# Reshaping a minibinder against a DUF6265 protein

Our target was a DUF6265 domain-containing protein from Mucilaginibacter.

Here is its sequence: MKKYLPVLTIILCSFITADNFATLHQLVGGTWKMKKKDGYTCEKWVKVNGNELKSTAFNIKGKDTSVYESVSLTNKNGVIAYTVTGAGNSQPVAFKLTTVNNNQFIFSNPAHDFPQQVVYQFINPDSIHAWVDGKYNGKVEKIDFYYKRTK

And here is the starting binder: DFLSDLKKSLESALKGANLTKKEKKLIKKTIKKIDKASEDEADDIQKYIFKNFSLGLQMIIRYLFIYLN

Predicted complex (target, then binder):
Amino acid sequence: MKKYLPVLTIILCSFITADNFATLHQLVGGTWKMKKKDGYTCEKWVKVNGNELKSTAFNIKGKDTSVYESVSLTNKNGVIAYTVTGAGNSQPVAFKLTTVNNNQFIFSNPAHDFPQQVVYQFINPDSIHAWVDGKYNGKVEKIDFYYKRTK
Amino acid sequence: DFLSDLKKSLESALKGANLTKKEKKLIKKTIKKIDKASEDEADDIQKYIFKNFSLGLQMIIRYLFIYLN
Repeated sequence: MKKYLPVLTIILCSFITADNFATLHQLVGGTWKMKKKDGYTCEKWVKVNGNELKSTAFNIKGKDTSVYESVSLTNKNGVIAYTVTGAGNSQPVAFKLTTVNNNQFIFSNPAHDFPQQVVYQFINPDSIHAWVDGKYNGKVEKIDFYYKRTK
Repeated sequence: DFLSDLKKSLESALKGANLTKKEKKLIKKTIKKIDKASEDEADDIQKYIFKNFSLGLQMIIRYLFIYLN
């Protein structure tokens, strides 16, 4: 009887504790678009393996497409990191997943000049409210992006 | 064009971002450089920004560029 109790407890804990990296797989599939005045800003996420997702971020303006950012989203022993590299030879910047609330995933780097946070809030299967924020010169700056999933 | 879109982002930062006097002066100088530049000089303007703007200011301008253009 006692030899089965530890196994049952492990199973119950696994079902109660959500896998935050597995939930982030919601990013994969189609292309996330936000309409702008003269086109779209887009993100496309792909699965690299069970512990890595990658994105490209690009603008569409008429027929022209220009990549401006890539992201590597990794899970290394439960440490989830959002590592962004800008177009050109910018140094990568890593933000660690520090908070998950109600489908809101907060990636933080408190030592960064701006932003100190990158946030993805999953509104429904086809809508994301994302933003970057941080203190800059003593006040909060925030820039919001409202994405819809497209084919 | 890229330089016109970059100018819009710099102007937006002047109006709405929390900038120091030094940062405002630097952005105004960069706008003047853009006004004198042709589109084939866009790389020179980007190198000027990379060299002279703090990383935080570069990120503000980048995200404004993405949002606006």

Every structure and binding verdict here was predicted by computation, and none was measured.

## 1. I66M

With the binder change I66M, the complex was predicted to be tighter than with the starting design. On helix 4, both residues lay against the target's Y68 and F145 and made a backbone hydrogen bond to its K36.

The differences came nearby. Binder Y63 and F65 picked up target E69 and Y68, respectively, and binder M59 traded target F114 for H112, while binder L57 and R62 lost hydrogen bonds. Perhaps flexible methionine let the helix settle differently. This variant became the incumbent, the best design so far and the base for further changes.

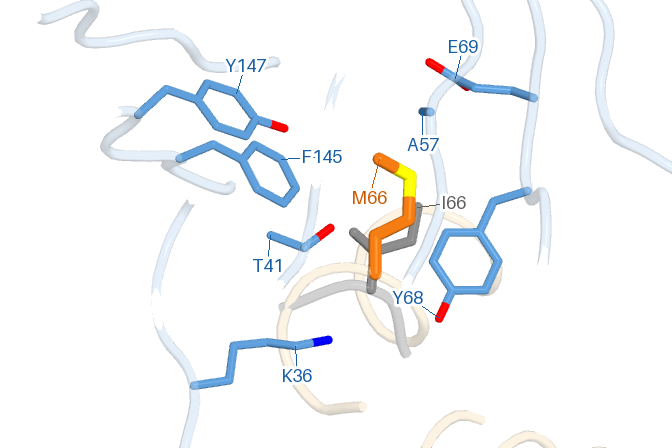
Here is I66M, with the old side chain gray, the new one orange, and target residues including K36, Y68 and F145 blue. Dashes in these pictures mark polar contacts in a single prediction; some don't hold up in repeat predictions, and the text doesn't count them.

## 2. L19Q

L19Q was flagged as down in predicted affinity, so the incumbent stayed. In this binder loop, leucine and glutamine alike only grazed target Y136 and N137. Next door, however, binder N18 lost hydrogen bonds to target N137 and E141, although binder S54 gained one to target Y136. A polar side chain may have unsettled the loop.

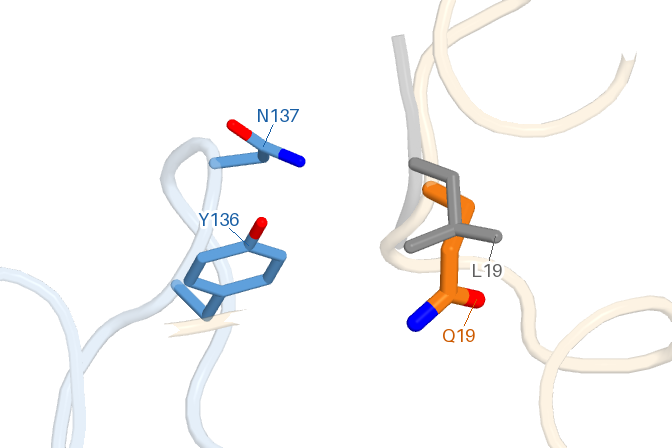
L19Q is shown beside target Y136 and N137.

## 3. T20S, Y63F and L68Y

The binder with T20S, Y63F and L68Y was a far weaker predicted hit than the incumbent, and could not be placed reliably on the target. Binder T20 and L68 had been peripheral, whereas Y63, on helix 4, had nestled against target V132, I143 and F145 and hydrogen-bonded to E69. Phenylalanine lacks the hydroxyl for that bond, which made it a suspect, though the changes came together.

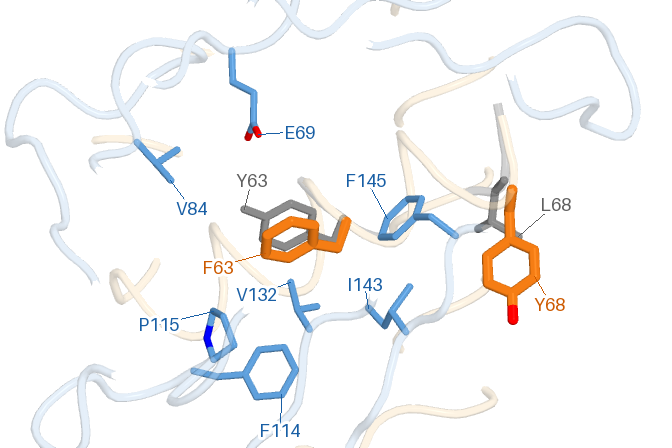
Y63F and L68Y appear with target E69, V132, I143 and F145.

## 4. I60R

The complex bearing I60R was predicted to be about as tight as the incumbent's, and the change was not kept. Like isoleucine, arginine reached from helix 4 to target F114 and Y136, presumably using its hydrocarbon stem. It added a salt bridge to target E141, but binder N18 lost its backbone bond to that same residue, possibly cancelling the gain.

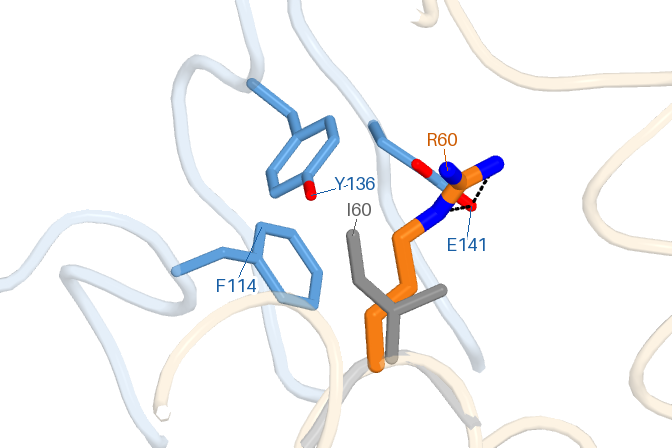
Here we see I60R with target F114, Y136 and E141.

## 5. N18D

For N18D, the computed affinity flag pointed down from the incumbent. Aspartate kept this loop position's backbone bonds to target N137 and E141, but lost the side-chain bond to N137's backbone. It also brought a negative charge close to the acidic E141. Both the missing hydrogen-bond donor and the repulsion plausibly hurt.

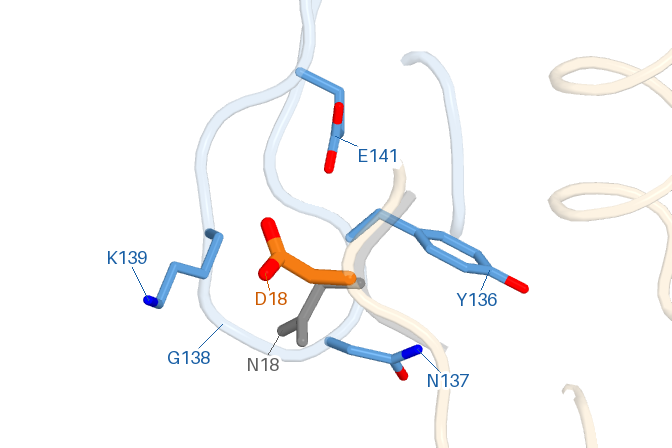
N18D is drawn with target N137, K139 and E141.

## 6. F65W

The binder with F65W was modelled as a comparable hit to the incumbent, which stayed. Either ring on helix 4 leaned on target Y68, while binder Y67 lost touch with target F145. The larger ring found no new partner, so its extra surface apparently had little to offer.

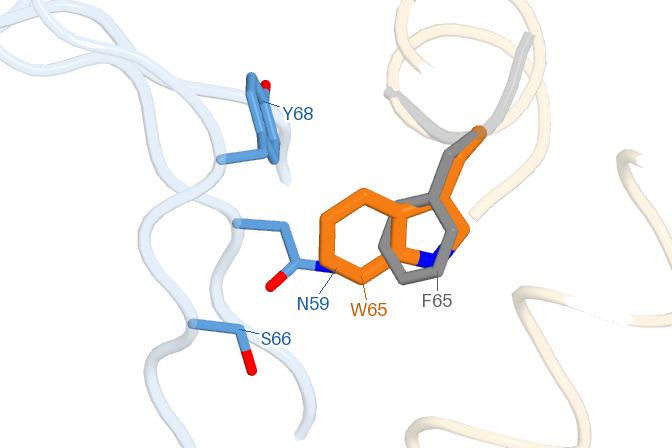
This view shows F65W with target N59, S66 and Y68.

## 7. G16Y, N18Q and R62L

With G16Y, N18Q and R62L, the complex was expected to be looser than the incumbent's. The tyrosine on helix 1 only brushed target E141, as glycine had. Glutamine, like aspartate before it, lost the side-chain bond to the backbone of target N137. On helix 4, leucine still touched target Y68 but gave up arginine's salt bridge with E69. Either polar loss could have mattered.

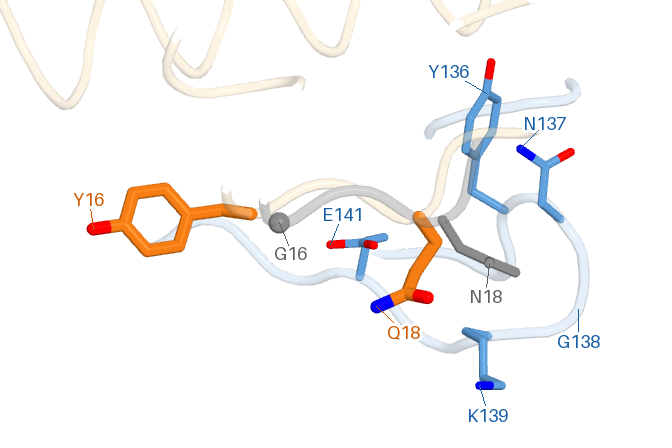
N18Q and G16Y appear alongside target N137, K139 and E141.

## 8. Y63H

Y63H sent predicted affinity far below the incumbent's, leaving no trustworthy bound arrangement. This time the change stood alone, so we can say that binder Y63 mattered. Histidine is smaller and more polar, and probably could neither cover the greasy patch of target V132, I143 and F145 nor reach E69 as tyrosine had.

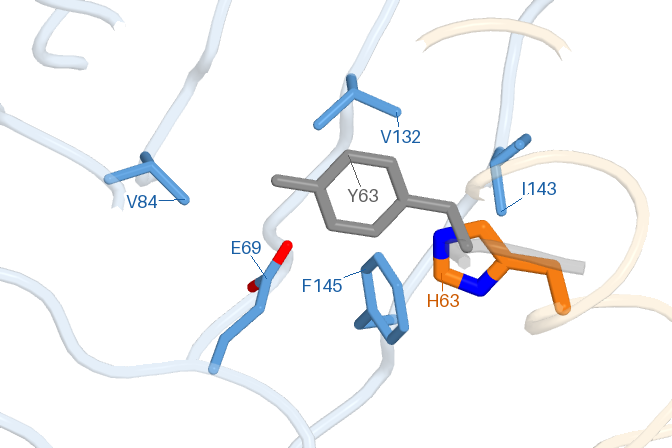
Y63H is shown among target E69, V132, I143 and F145.

## 9. A17F

The binder with A17F was a far stronger predicted hit and became the new incumbent. Alanine in this loop had hardly reached target E141. Phenylalanine rested against target F114, E141 and I143, and binder L19 now settled on target Y136.

Notice the cost: binder N18 lost its backbone bond to target E141, and binder Y63 its contact with target I143. Covering that hydrophobic surface with a ring seems to have been worth much more.

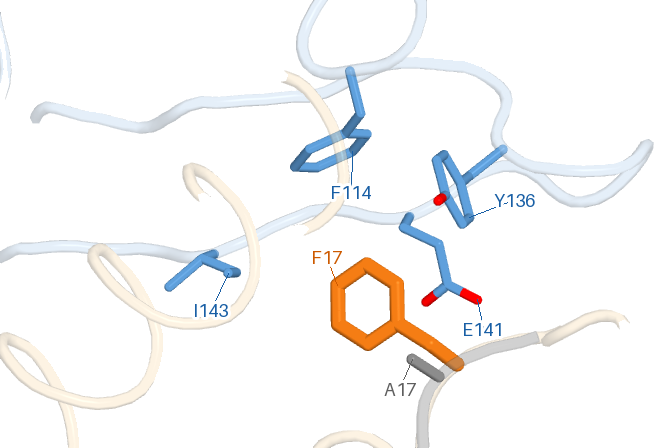
Here is A17F with target F114, Y136, E141 and I143.

## 10. G56S, M59W and Y67K

The complex carrying G56S, M59W and Y67K was predicted to be looser than the incumbent's. All three sat on helix 4. Serine replaced glycine's backbone bond to target D113 with a bond to the backbone of F114. Tryptophan kept methionine's partners and added target V84. Lysine still touched target I143 and F145, but put a charge beside those nonpolar groups. That charge or tryptophan's bulk may have been the burden; this variant could not separate them.

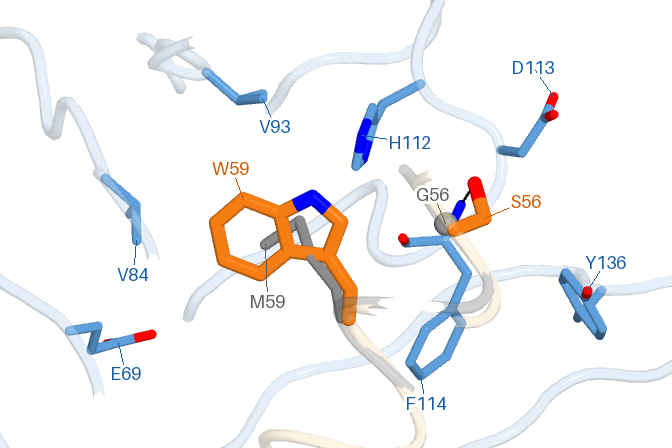
M59W and G56S are drawn with target V84, V93, H112, D113 and F114.

## 11. E11K, L19F and G56S

E11K, L19F and G56S together raised the predicted affinity, and all three passed into the new incumbent. Position 11, on helix 1, had no lasting target contact before or after. Phenylalanine in the loop lay on target Y136, as leucine had. Serine again exchanged the bond to target D113 for one to F114's backbone, and also pressed against F114. Meanwhile, binder G16 gained a backbone bond to target K139. We cannot credit any single change, and G56S had also appeared in a losing combination.

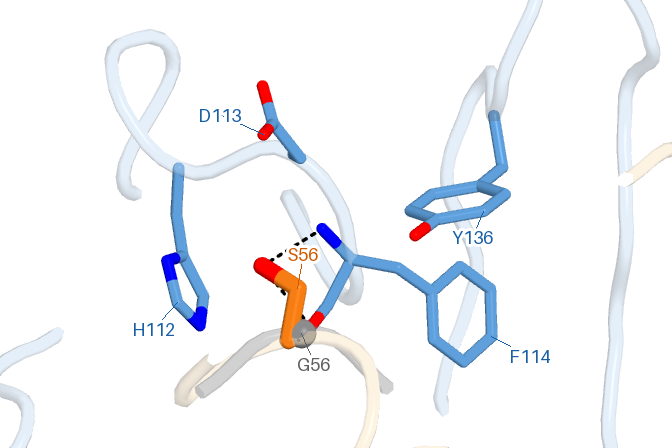
G56S is shown with target H112, D113, F114 and Y136.

## 12. S56N, Y63N and L64M

The binder with S56N, Y63N and L64M was computed to be a far weaker hit than the incumbent, with no dependable placement. In the incumbent, binder S56 had held target F114, and binder L64 had touched target I143. Losing the ring of binder Y63 could have been enough, given the histidine result, but the other changes may have contributed.

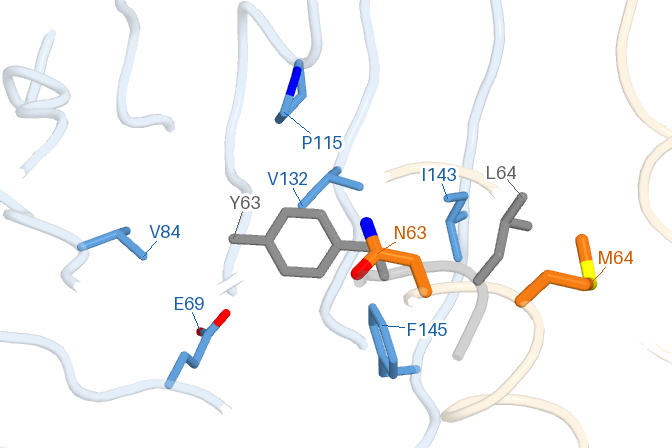
Y63N and L64M appear with target E69, P115, I143 and F145.

## 13. M59Y

With M59Y, the modelled complex was far looser than the incumbent's. Methionine on helix 4 had fitted among target V93, F95, H112 and P115. Tyrosine gained target V84 but lost F95.

The effects spread: binder Y63 lost its bond to target E69, binder G16 its bond to target K139, and binder F17 its contact with target Y136. A rigid, bulky ring probably fitted this pocket poorly and shifted the binder.

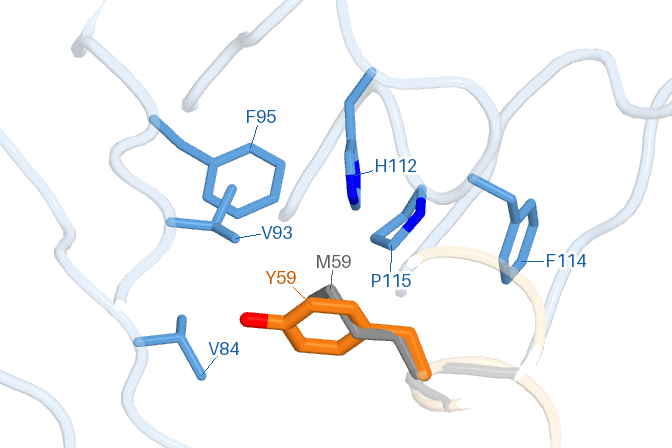
Here we see M59Y with target V84, V93, F95, H112 and P115.

## 14. I60D, F65W and N69Q

I60D, F65W and N69Q were flagged as far down from the incumbent in predicted affinity, and no convincing complex emerged. F65W alone had been neutral in an earlier design, and the binder's terminal N69 had bonded to target K36 and N59 through its backbone. Suspicion therefore fell, without proof, on aspartate, a short, charged group where isoleucine had met the rings of target F114 and Y136.

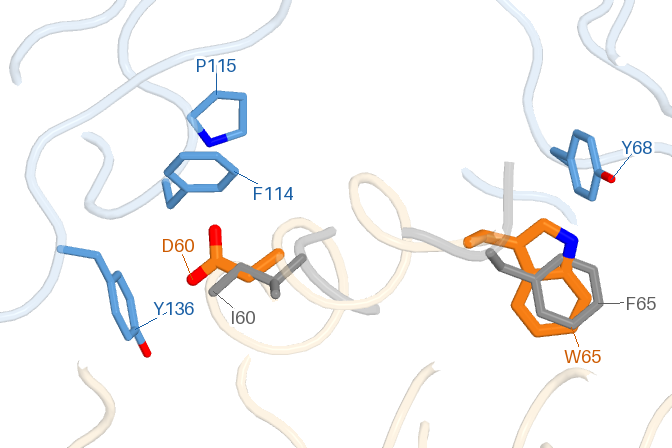
F65W and I60D are laid onto the earlier design's pose, with target Y68, F114, P115 and Y136.

## 15. L55V

The binder with L55V was predicted to be a comparable hit, so the incumbent remained. Leucine on helix 4 had touched target Q91, V93 and H112, while the shorter valine reached only Q91. The lost contacts apparently contributed little.

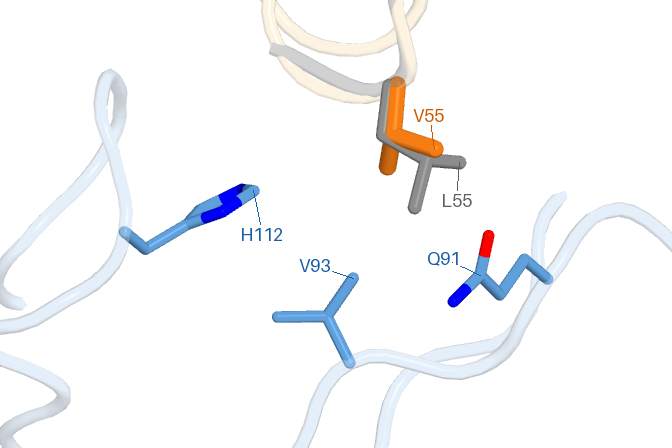
L55V is drawn beside target Q91, V93 and H112.

## 16. T20S, Y63L and F65Y

The complex bearing T20S, Y63L and F65Y was expected to be far looser than the incumbent's, and its geometry was uncertain. Binder T20 had only skimmed target N137, and binder F65, against target Y68, had already tolerated another ring. The likeliest cause was again the loss of binder Y63, since leucine offers neither its ring nor its hydroxyl.

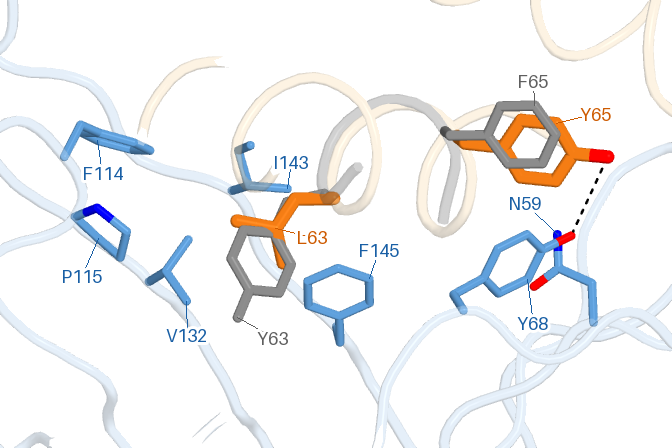
Y63L and F65Y appear with target Y68, P115, V132 and F145.

## 17. F50M, M59W and Y63L

F50M, M59W and Y63L brought computed affinity far below the incumbent's, but this time we had contacts to inspect. Leucine touched only target I143, giving up tyrosine's hold on E69, P115, V132 and F145. Tryptophan again added target V84, and methionine on helix 3 scarcely met target G88, where phenylalanine had rested. Binder S56 also switched its bond from target F114 to D113. The lost tyrosine contacts offered a plausible explanation, though not an isolated one.

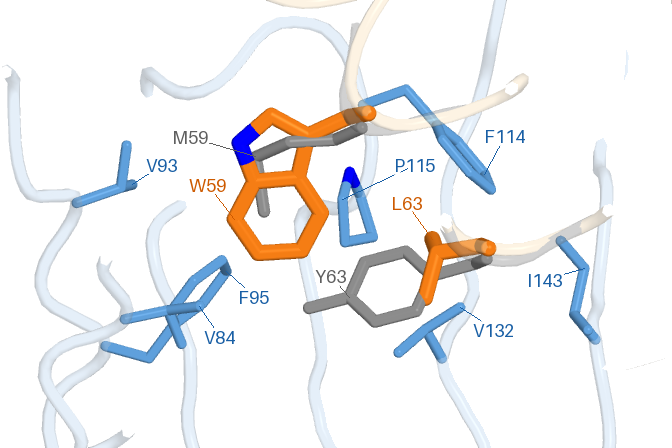
M59W and Y63L are shown with target V84, V93, F95, P115 and I143.

## The final design and what the target wants

The best design was variant 11, which carried E11K, A17F, L19F, G56S and I66M. It had a confidently modelled interface and was predicted to bind far better than the start.

Here is its sequence: DFLSDLKKSLKSALKGFNFTKKEKKLIKKTIKKIDKASEDEADDIQKYIFKNFSLSLQMIIRYLFMYLN

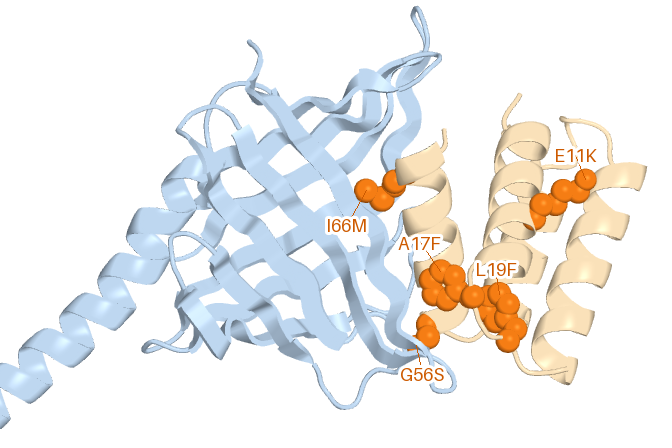
The whole final complex shows the target in pale blue, the binder in pale orange, and the side chains that differ from the start as orange spheres.

So what did the predictions favor? First, a binder helix 4 anchored by tyrosine at 63, its ring on target P115, V132 and F145 and its hydroxyl bonded to E69. Around it they favored flexible methionines at 59 and 66, and a side chain at 60 with enough hydrocarbon to meet target F114 and Y136. Binder S56 and R62 supplied polar contacts, though neither was tested alone. Positions 55 and 65 tolerated similar residues.

Second, they favored a binder loop with phenylalanine at 17, the source of the largest gain, covering target F114 and I143. Beside it they preferred asparagine at 18, bonded to the backbone of target N137, and a hydrophobic residue at 19 against target Y136.

What they disfavored in the binder was replacing Y63, putting a bulky ring at 59, or placing aspartate at 18 or glutamine at 19. Aspartate at 60 and lysine at 67 appeared only in losing combinations, a more tentative warning against setting charges directly on this target's hydrophobic patches.